The starting design is a 90-residue minibinder that rests its second and third helices against a peptide ABC transporter permease from Bacillaceae, or possibly one domain of it.

Target: MSKADEIRDIVYINGHVNKKCFITYGIEFKEFYHSLPTPLANILLLKHGFEDSDYHYQTHMDYVEEEQIHLLAEDDVYNYGDFCWIDFEDVSSLDLLEPQDIAALLYLGHLKKPLNSPFNNKLGNQFVYLAHDDGFYNKIYFRDVYDMKHILSRIIPLKMSEIKQKRFVFRRKKLEYPILPLVLANTLLTLTNDGLFIDFEHMVQSRRDIKIPLYTIGDFDDMNEMYNDRFEHKEMSKLQAHLVLTHKELEWSIEEVQ

Starting design: MDEEEKDEILEEAIKLIEEFAKQLEISDKIEDPEAKKEFEEKVVKKIKDLINEKIKLAVKLHREFPDDPRVMDILFELVEVRREIKEMEE

In silico complex, binder last:
Amino acid sequence: MSKADEIRDIVYINGHVNKKCFITYGIEFKEFYHSLPTPLANILLLKHGFEDSDYHYQTHMDYVEEEQIHLLAEDDVYNYGDFCWIDFEDVSSLDLLEPQDIAALLYLGHLKKPLNSPFNNKLGNQFVYLAHDDGFYNKIYFRDVYDMKHILSRIIPLKMSEIKQKRFVFRRKKLEYPILPLVLANTLLTLTNDGLFIDFEHMVQSRRDIKIPLYTIGDFDDMNEMYNDRFEHKEMSKLQAHLVLTHKELEWSIEEVQ
Amino acid sequence: MDEEEKDEILEEAIKLIEEFAKQLEISDKIEDPEAKKEFEEKVVKKIKDLINEKIKLAVKLHREFPDDPRVMDILFELVEVRREIKEMEE
């Protein structure tokens, strides 16, 4: 039985808007990276190195500059286990880190929770990407709620493109879909408070549109609970709506059940 | 730096953490709020710089002995103590 038989085309997002945090399943680092509205400047590798990373001698930290992030995004993270990657503005900012800063960053990366804040003003980081179990389950902190909405608006058409491209193996032209309007992304953000489950596996294409089922399946704190409830309770969870893309107008909408 | 120096730094850090814990036990037994505050100010004054120095040394030990799990364990305990000291300064 192959590894592909265990992978489902689903995305789970539990949003803690007051903490500006997503807990996710089904979003890989490369998908996160490609869904950002602006490119990342540099990435600091707090727990797990990367073969082609740079090394900052003063702090003994590995990092990747903007020009090489595509190599990190394409890397196979199998056997990475848990890892923690954060962005930062300038390589010279690493020279400003004091032992207290380094200790707090190591605490974040190894204990997978911030000591006080996930954000460091010397680094100017906008994100913290805490990956578990080779990146199957992630916790993502955002400095700005605005970026939470922009990720939602971009990740859905990206996932749909990837899934459709996979199903049409011989197609050379990349399938691209429009980003969601921010008003719809805001509606989805609200649903994430109840554990939004986006079921791309059961999306239905008709002559008029494509419909993707949206469920709420609850709040999960760890991967074992998430994994069991994702597979065991999905069909019994609350179907809330369908996310709809019309073929002619290329317009996204949410079609509520009842 | 060698293994003996590493072990000595870790032992000193453990003793400092244990001293702080004892001071907290004493502080918890003080009923008068003004006396408790005065006691805690003395604890902060005595221990703060020592904790900061041990954090600096522990970060250096992590750099030189990245595979020793005791170094990270003690570093994180020192950081927790530093956070409690900061709360006492309020």
């Amino acid at each position: 039985m192959s590894k592909a038989d265990e992978i489902r085309d689903i995305v789970y997002i539990n949003g803690h808007v007051n903490k500006k945090c997503f807990i996710t399943y089904g979003i890989e680092f490369k998908e996160f990276y490609h869904s950002l509205p602006t490119p990342l400047a540099n990435i600091l590798l707090l727990k797990h190195g990367f073969e082609d990373s740079d090394y900052h001698y003063q702090t003994h930290m590995d990092y990747v500059e903007e020009e090489q992030i595509h190599l990190l995004a394409e890397d196979d993270v199998y056997n990475y286990g848990d890892f923690c990657w954060i962005d930062f503005e300038d390589v010279s900012s690493l020279d400003l880190l004091e032992p207290q800063d380094i200790a707090a960053l190591l605490y974040l990366g190894h204990l997978k929770k911030p000591l006080n804040s996930p954000f460091n003003n010397k680094l100017g980081n906008q994100f913290v990407y805490l990956a578990h179990d080779d990146g199957f389950y992630n916790k993502i902190y955002f400095r700005d709620v605005y970026d939470m909405k922009h990720i939602l608006s971009r990740i859905i058409p990206l996932k749909m493109s990837e899934i459709k491209q996979k199903r049409f193996v011989f197609r050379r032209k990349k399938l691209e879909y429009p980003i969601l309007p921010l008003v719809l992304a805001n509606t989805l953000l609200t649903l994430t408070n109840d554990g939004l489950f986006i079921d791309f596996e059961h999306m239905v294409q008709s002559r008029r549109d494509i419909k993707i089922p949206l469920y709420t399946i609850g709040d999960f704190d760890d991967m074992n609970e998430m994994y069991n409830d994702r597979f065991e309770h999905k069909e019994m969870s609350k179907l809330q709506a369908h996310l709809v893309l019309t073929h002619k107008e290329l317009e996204w909408s949410i079609e509520e059940v009842q | 730096m060698d293994e003996e120096e590493k072990d000595e730094i870790l032992e000193e850090a453990i003793k400092l953490i244990e001293e702080f814990a004892k001071q907290l036990e004493i502080s918890d037994k003080i009923e008068d709020p003004e006396a408790k505050k005065e006691f805690e100010e003395k604890v902060v004054k005595k221990i703060k710089d020592l904790i900061n120095e041990k954090i600096k040394l522990a970060v250096k030990l992590h750099r030189e002995f990245p595979d020793d799990p005791r170094v990270m364990d003690i570093l994180f305990e020192l950081v927790e103590v530093r956070r409690e000291i900061k709360e006492m300064e309020e």

The site is mainly a helical stretch of the target from Pro99 to Leu111, flanked by His60 on a strand and Leu115 in a loop. Binder helix 2 runs past the target's Pro99, Gln100, Ile102, Leu106 and His60, while helix 3 covers Leu106, Tyr107, His110, Leu111 and Leu115. All structures and binding effects here are model predictions, and experiments might show something different.

## Trial 1: positions 75 and 82

Two helix 3 edits come together: Leu75→Pro, where leucine grazes the target's Ala103 and Leu106, and Arg82→Gln, where arginine grazes its Gln100. Computed binding goes down, and the binder cannot be placed reliably. Proline may disrupt the helix, though neither edit is tested alone.

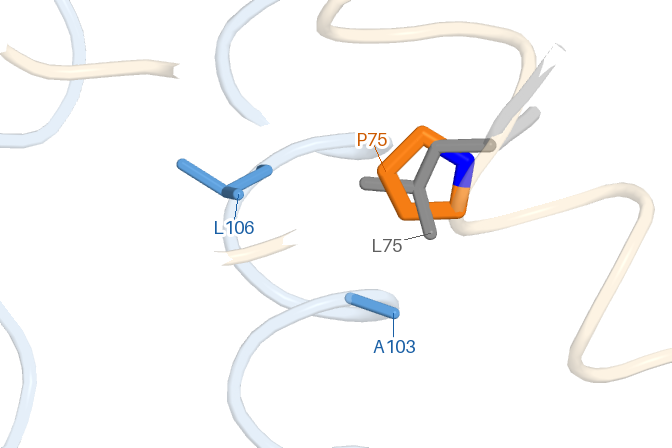
Leu75→Pro near the target's Ala103 and Leu106, with the old side chain gray, the new one orange and target residues blue. Each close-up shows one of several predicted models, with close polar atoms joined by dashes; the text counts only contacts that most of the models share.

## Trial 2: positions 63 and 83

Arg63→Phe replaces a helix 2 residue lying against the target's His60. Arg83→Lys replaces a helix 3 residue that touches the target's Leu115 and hydrogen-bonds to its backbone. Predicted binding is much stronger, and this pair becomes the current lead.

Phe63 reaches the target's Ile102 as well as His60, while Lys83 keeps the backbone bond and adds target Asn116. The binder's Val59 gains target Ala103, and its Asn52 loses a hydrogen bond to target Gln100. Extra nonpolar burial may explain the gain, but this trial cannot separate the edits.

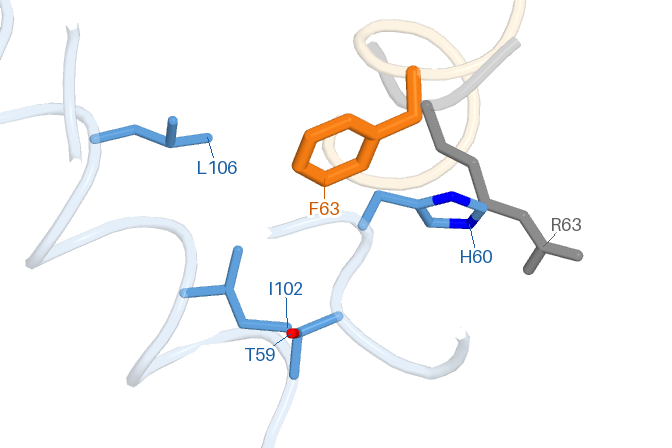
Arg63→Phe beside the target's Thr59, His60, Ile102 and Leu106.

## Trial 3: position 76

Phe76→Asp changes the helix 3 ring nestled among the target's Leu106, Tyr107, His110 and Leu111. The edit is expected to hurt badly, and no dependable pose emerges. A short, charged side chain probably cannot fill this largely nonpolar patch.

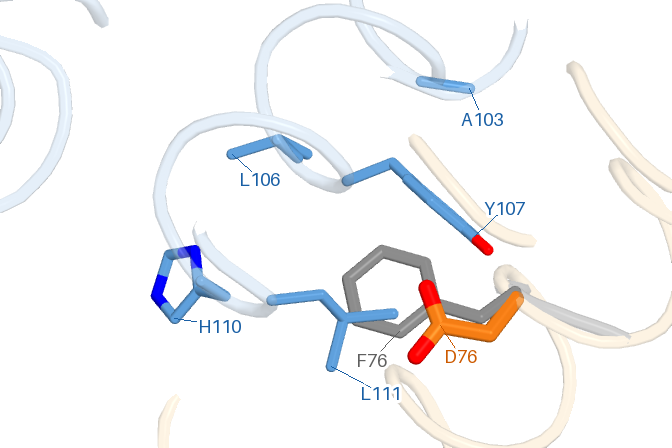
Phe76→Asp overlaid near the target's Leu106, Tyr107, His110 and Leu111.

## Trial 4: position 59

Val59→Lys alters the helix 2 residue seated against the target's Ile102 and Ala103. Computed binding goes down sharply. The binder sits differently, and Lys59 finds no lasting partner. This snug, nonpolar spot likely excludes a long, charged chain.

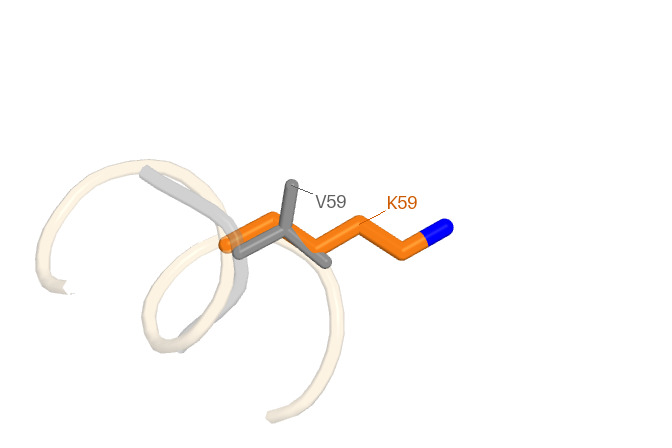
Val59→Lys, with no target residue near enough to draw.

## Trial 5: position 80

Glu80→Phe replaces a helix 3 residue that leans on the target's Tyr107 and hydrogen-bonds to it. Predicted binding is weaker. Phe80 makes no consistent contact, suggesting that the ring gives up a useful polar bond for nothing in return.

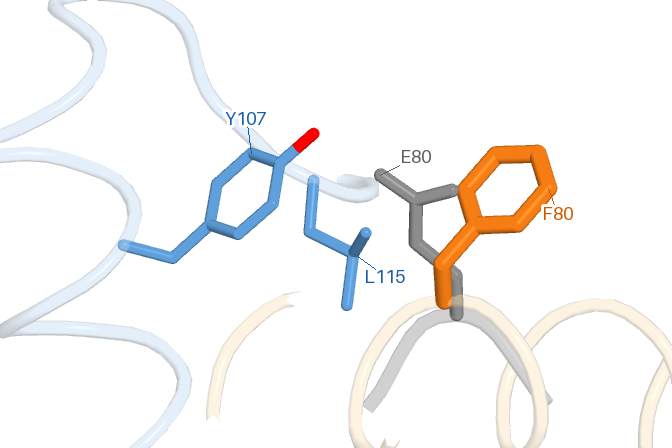
Glu80→Phe near the target's Tyr107 and Leu115.

## Trial 6: position 56

Lys56→Ala shortens a helix 2 side chain touching the target's Pro99. Computed binding hardly moves, and the current lead stays. Alanine still meets that proline, so lysine's length and charge seem dispensable.

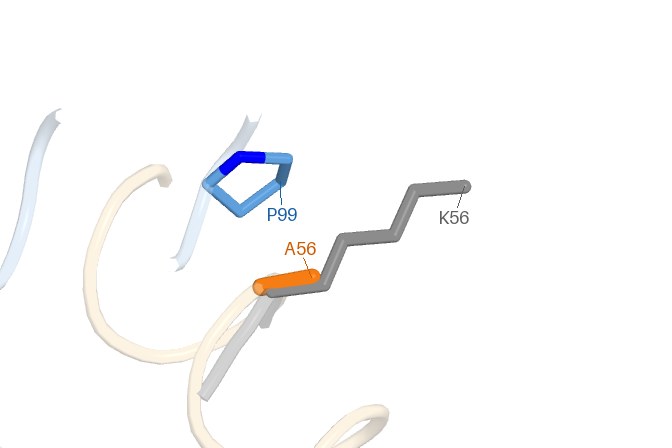
Lys56→Ala beside the target's Pro99.

## Trial 7: positions 56 and 76

Lys56→Tyr, at the contact with the target's Pro99, accompanies Phe76→Gln, at its Leu106, Tyr107, His110 and Leu111. Predicted binding is far weaker, with no trustworthy placement. As with aspartate, losing the Phe76 ring is a plausible cause, but Tyr56 could contribute.

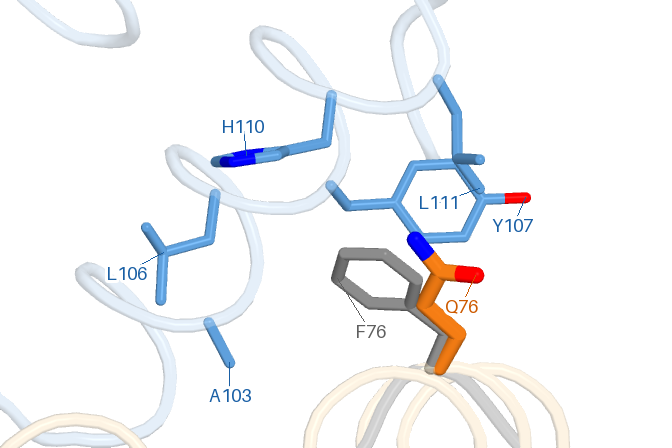
Phe76→Gln overlaid near the target's Leu106, Tyr107, His110 and Leu111.

## Trial 8: positions 59 and 72

Val59→Trp enlarges the residue facing the target's Ile102 and Ala103, and Met72→Ser shortens a helix 3 residue touching its His110. The pair is expected to hurt greatly, and the pose becomes uncertain. Tryptophan may be too bulky and serine too short, though their shares are unknown.

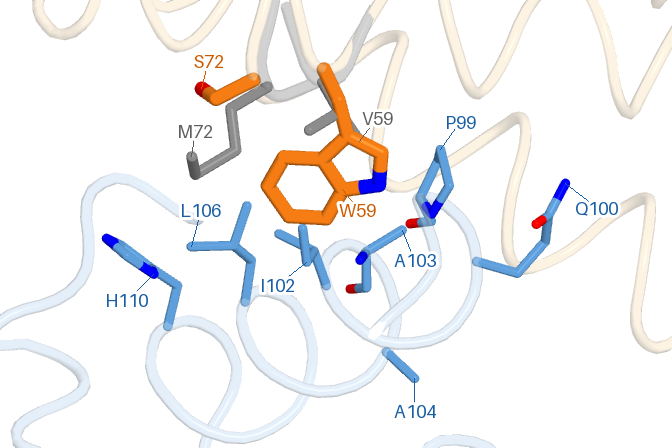
Val59→Trp and Met72→Ser overlaid near target residues including Ile102, Ala103 and His110.

## Trial 9: positions 52 and 82

Asn52→Tyr on helix 2 and Arg82→Lys on helix 3 both face the target's Gln100, which asparagine brushes and arginine rests against. Computed binding goes down.

Both new residues hydrogen-bond to that glutamine, Tyr52 through the backbone. However, the binder's Leu75 loses target Ala103 and its Lys83 loses target Asn116. Those losses may outweigh the new bonds.

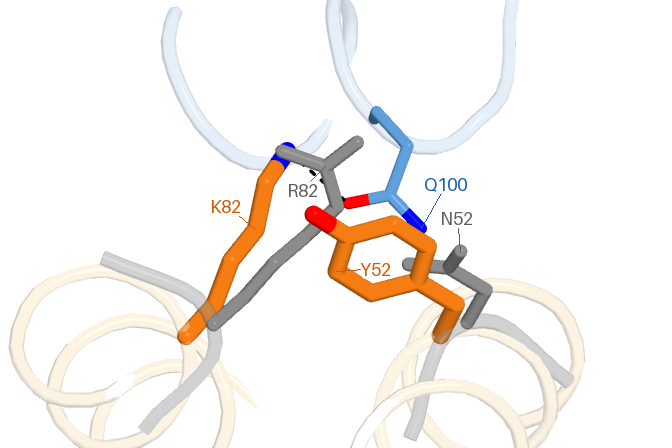
Arg82→Lys and Asn52→Tyr around the target's Gln100.

## Trial 10: position 62

His62→Tyr changes a helix 2 residue touching the target's Leu106. Predicted binding is stronger, and the edit joins the current lead.

Tyr62 keeps that contact and extends to the target's His110, touching it and forming a hydrogen bond. The longer, hydroxyl-tipped ring appears to bridge the two. Elsewhere, the binder's Asn52 regains its bond to target Gln100, Phe63 adds target Met61, and Leu75 loses target Ala103.

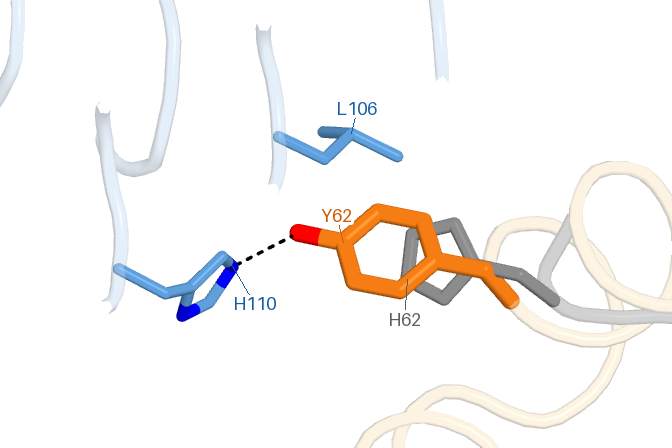
His62→Tyr beside the target's Leu106 and His110.

## Trial 11: position 63

Phe63→Ile swaps out the ring lying against the target's His60, Met61 and Ile102. The edit is expected to hurt.

Ile63 meets the target's Thr59 instead. The binder's Tyr62 trades target His110 for His60, Val59 gains target Pro99, and Val79 loses target Ala103. Being nonpolar seems insufficient here, and the flat ring may hold its neighbours in register.

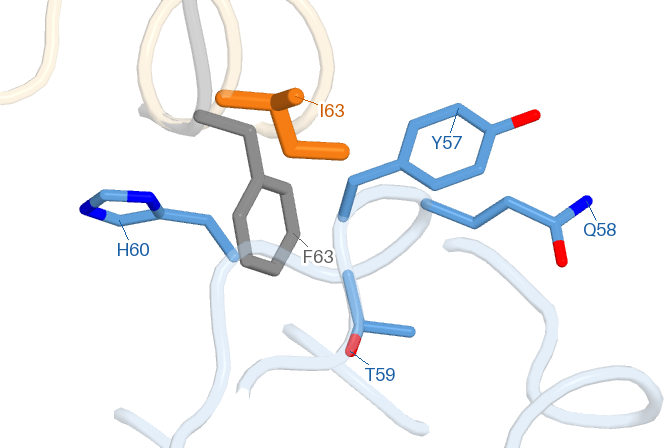
Phe63→Ile overlaid near the target's Tyr57, Gln58, Thr59 and His60.

## Trial 12: position 84

Glu84→Asn edits a helix 3 residue with no persistent target contact. Predicted binding is essentially unchanged, and the edit is not kept. Asparagine also stays clear of the target, which probably explains the indifference.

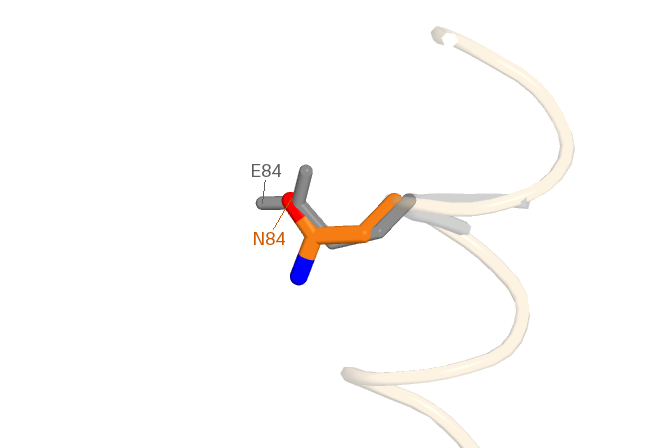
Glu84→Asn, with no target residue within drawing range.

## Trial 13: position 59

Val59→Gln again changes the residue against the target's Ile102 and Ala103. Computed binding goes down steeply. The binder adopts another pose, where Gln59 only skims the target's Arg207. Since glutamine is neutral, the trouble here probably goes beyond charge to length or polarity.

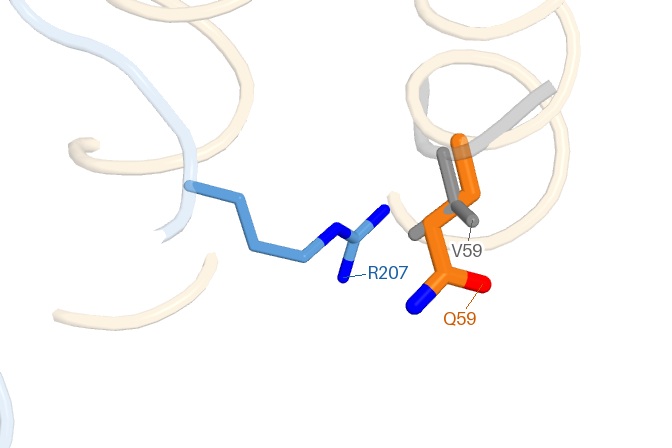
Val59→Gln overlaid near the target's Arg207.

## Trial 14: position 62

Tyr62→Pro removes the ring that touches the target's Leu106 and hydrogen-bonds to its His110. Predicted binding is much weaker, and no convincing pose is found. Proline cannot span those residues and may also distort helix 2.

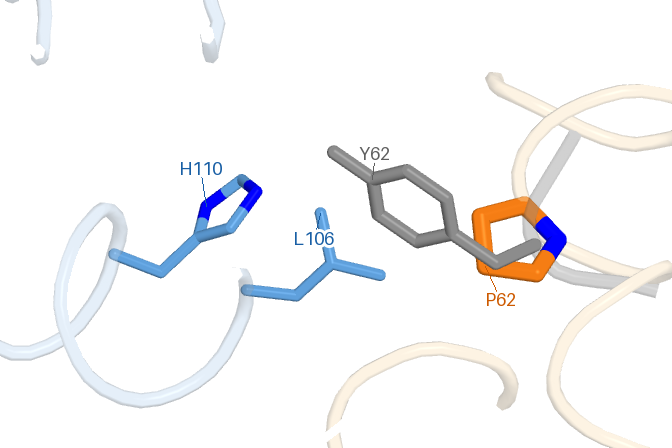
Tyr62→Pro overlaid near the target's Leu106 and His110.

## Trial 15: position 83

Lys83→Arg restores the starting residue where lysine touches the target's Leu115 and bonds to its backbone. Computed binding holds roughly level, so lysine stays. Arginine makes the same contacts, which suggests that Phe63 supplied most of the gain in trial 2.

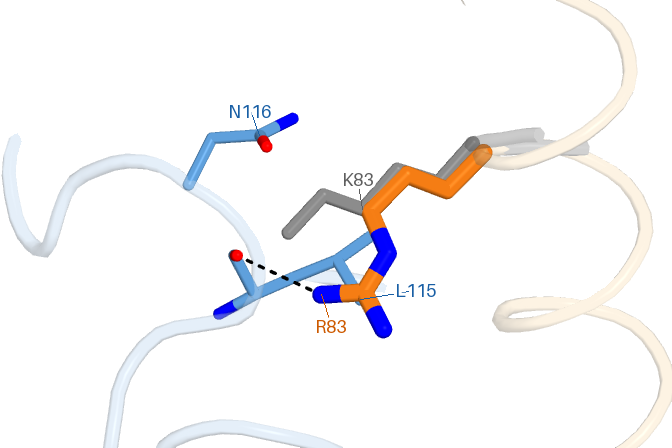
Lys83→Arg beside the target's Leu115 and Asn116.

## Trial 16: position 82

Arg82→Tyr replaces a helix 3 residue that only brushes the target's Gln100 in the current lead. Computed binding goes up, and the edit is kept. Tyr82 settles against that glutamine, probably offering a broader, more rigid surface than arginine.

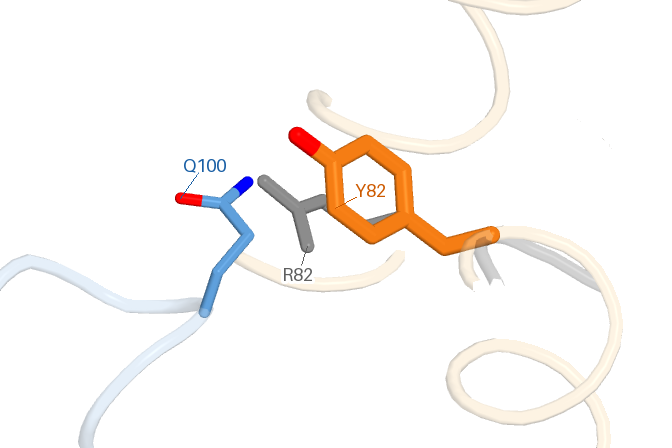
Arg82→Tyr beside the target's Gln100.

## What the target wants

The best design overall carries His62→Tyr, Arg63→Phe, Arg82→Tyr and Arg83→Lys. Its predicted binding is far stronger than the starting design's, and its interface is modelled with confidence.

Final design: MDEEEKDEILEEAIKLIEEFAKQLEISDKIEDPEAKKEFEEKVVKKIKDLINEKIKLAVKLYFEFPDDPRVMDILFELVEVYKEIKEMEE

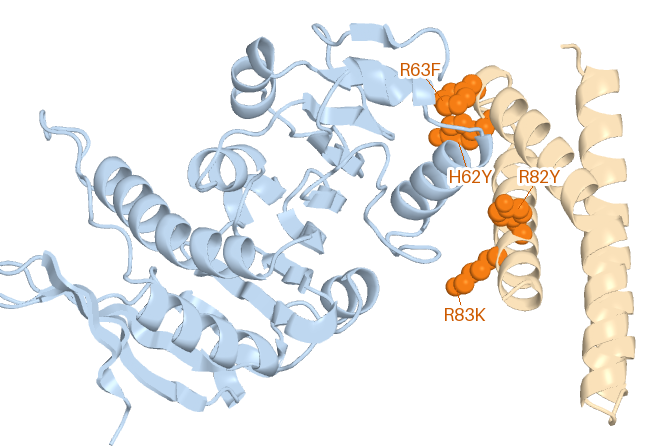
The final complex, with the target pale blue, the binder pale orange and side chains that differ from the start as orange spheres.

The predictions favor a nonpolar core on the binder: compact Val59 against the target's Ile102 and Ala103, and aromatic Phe76 among its Leu106, Tyr107, His110 and Leu111. Around that core they favor rings, with Phe63 at the target's His60, Met61 and Ile102, Tyr62 bridging its Leu106 and His110, and Tyr82 against its Gln100.

Polar contacts appear useful too. Binder position 80 does better as glutamate, bonded to the target's Tyr107, than as phenylalanine, and either lysine or arginine at 83 can bond to the backbone of its Leu115. Binder positions 56 and 84 tolerate alanine and asparagine, respectively.

The predictions argue against polar or charged residues at binder positions 59 and 76, and against proline within the contacting helices. Tryptophan at 59 is also suspect, though it is tried only alongside another edit.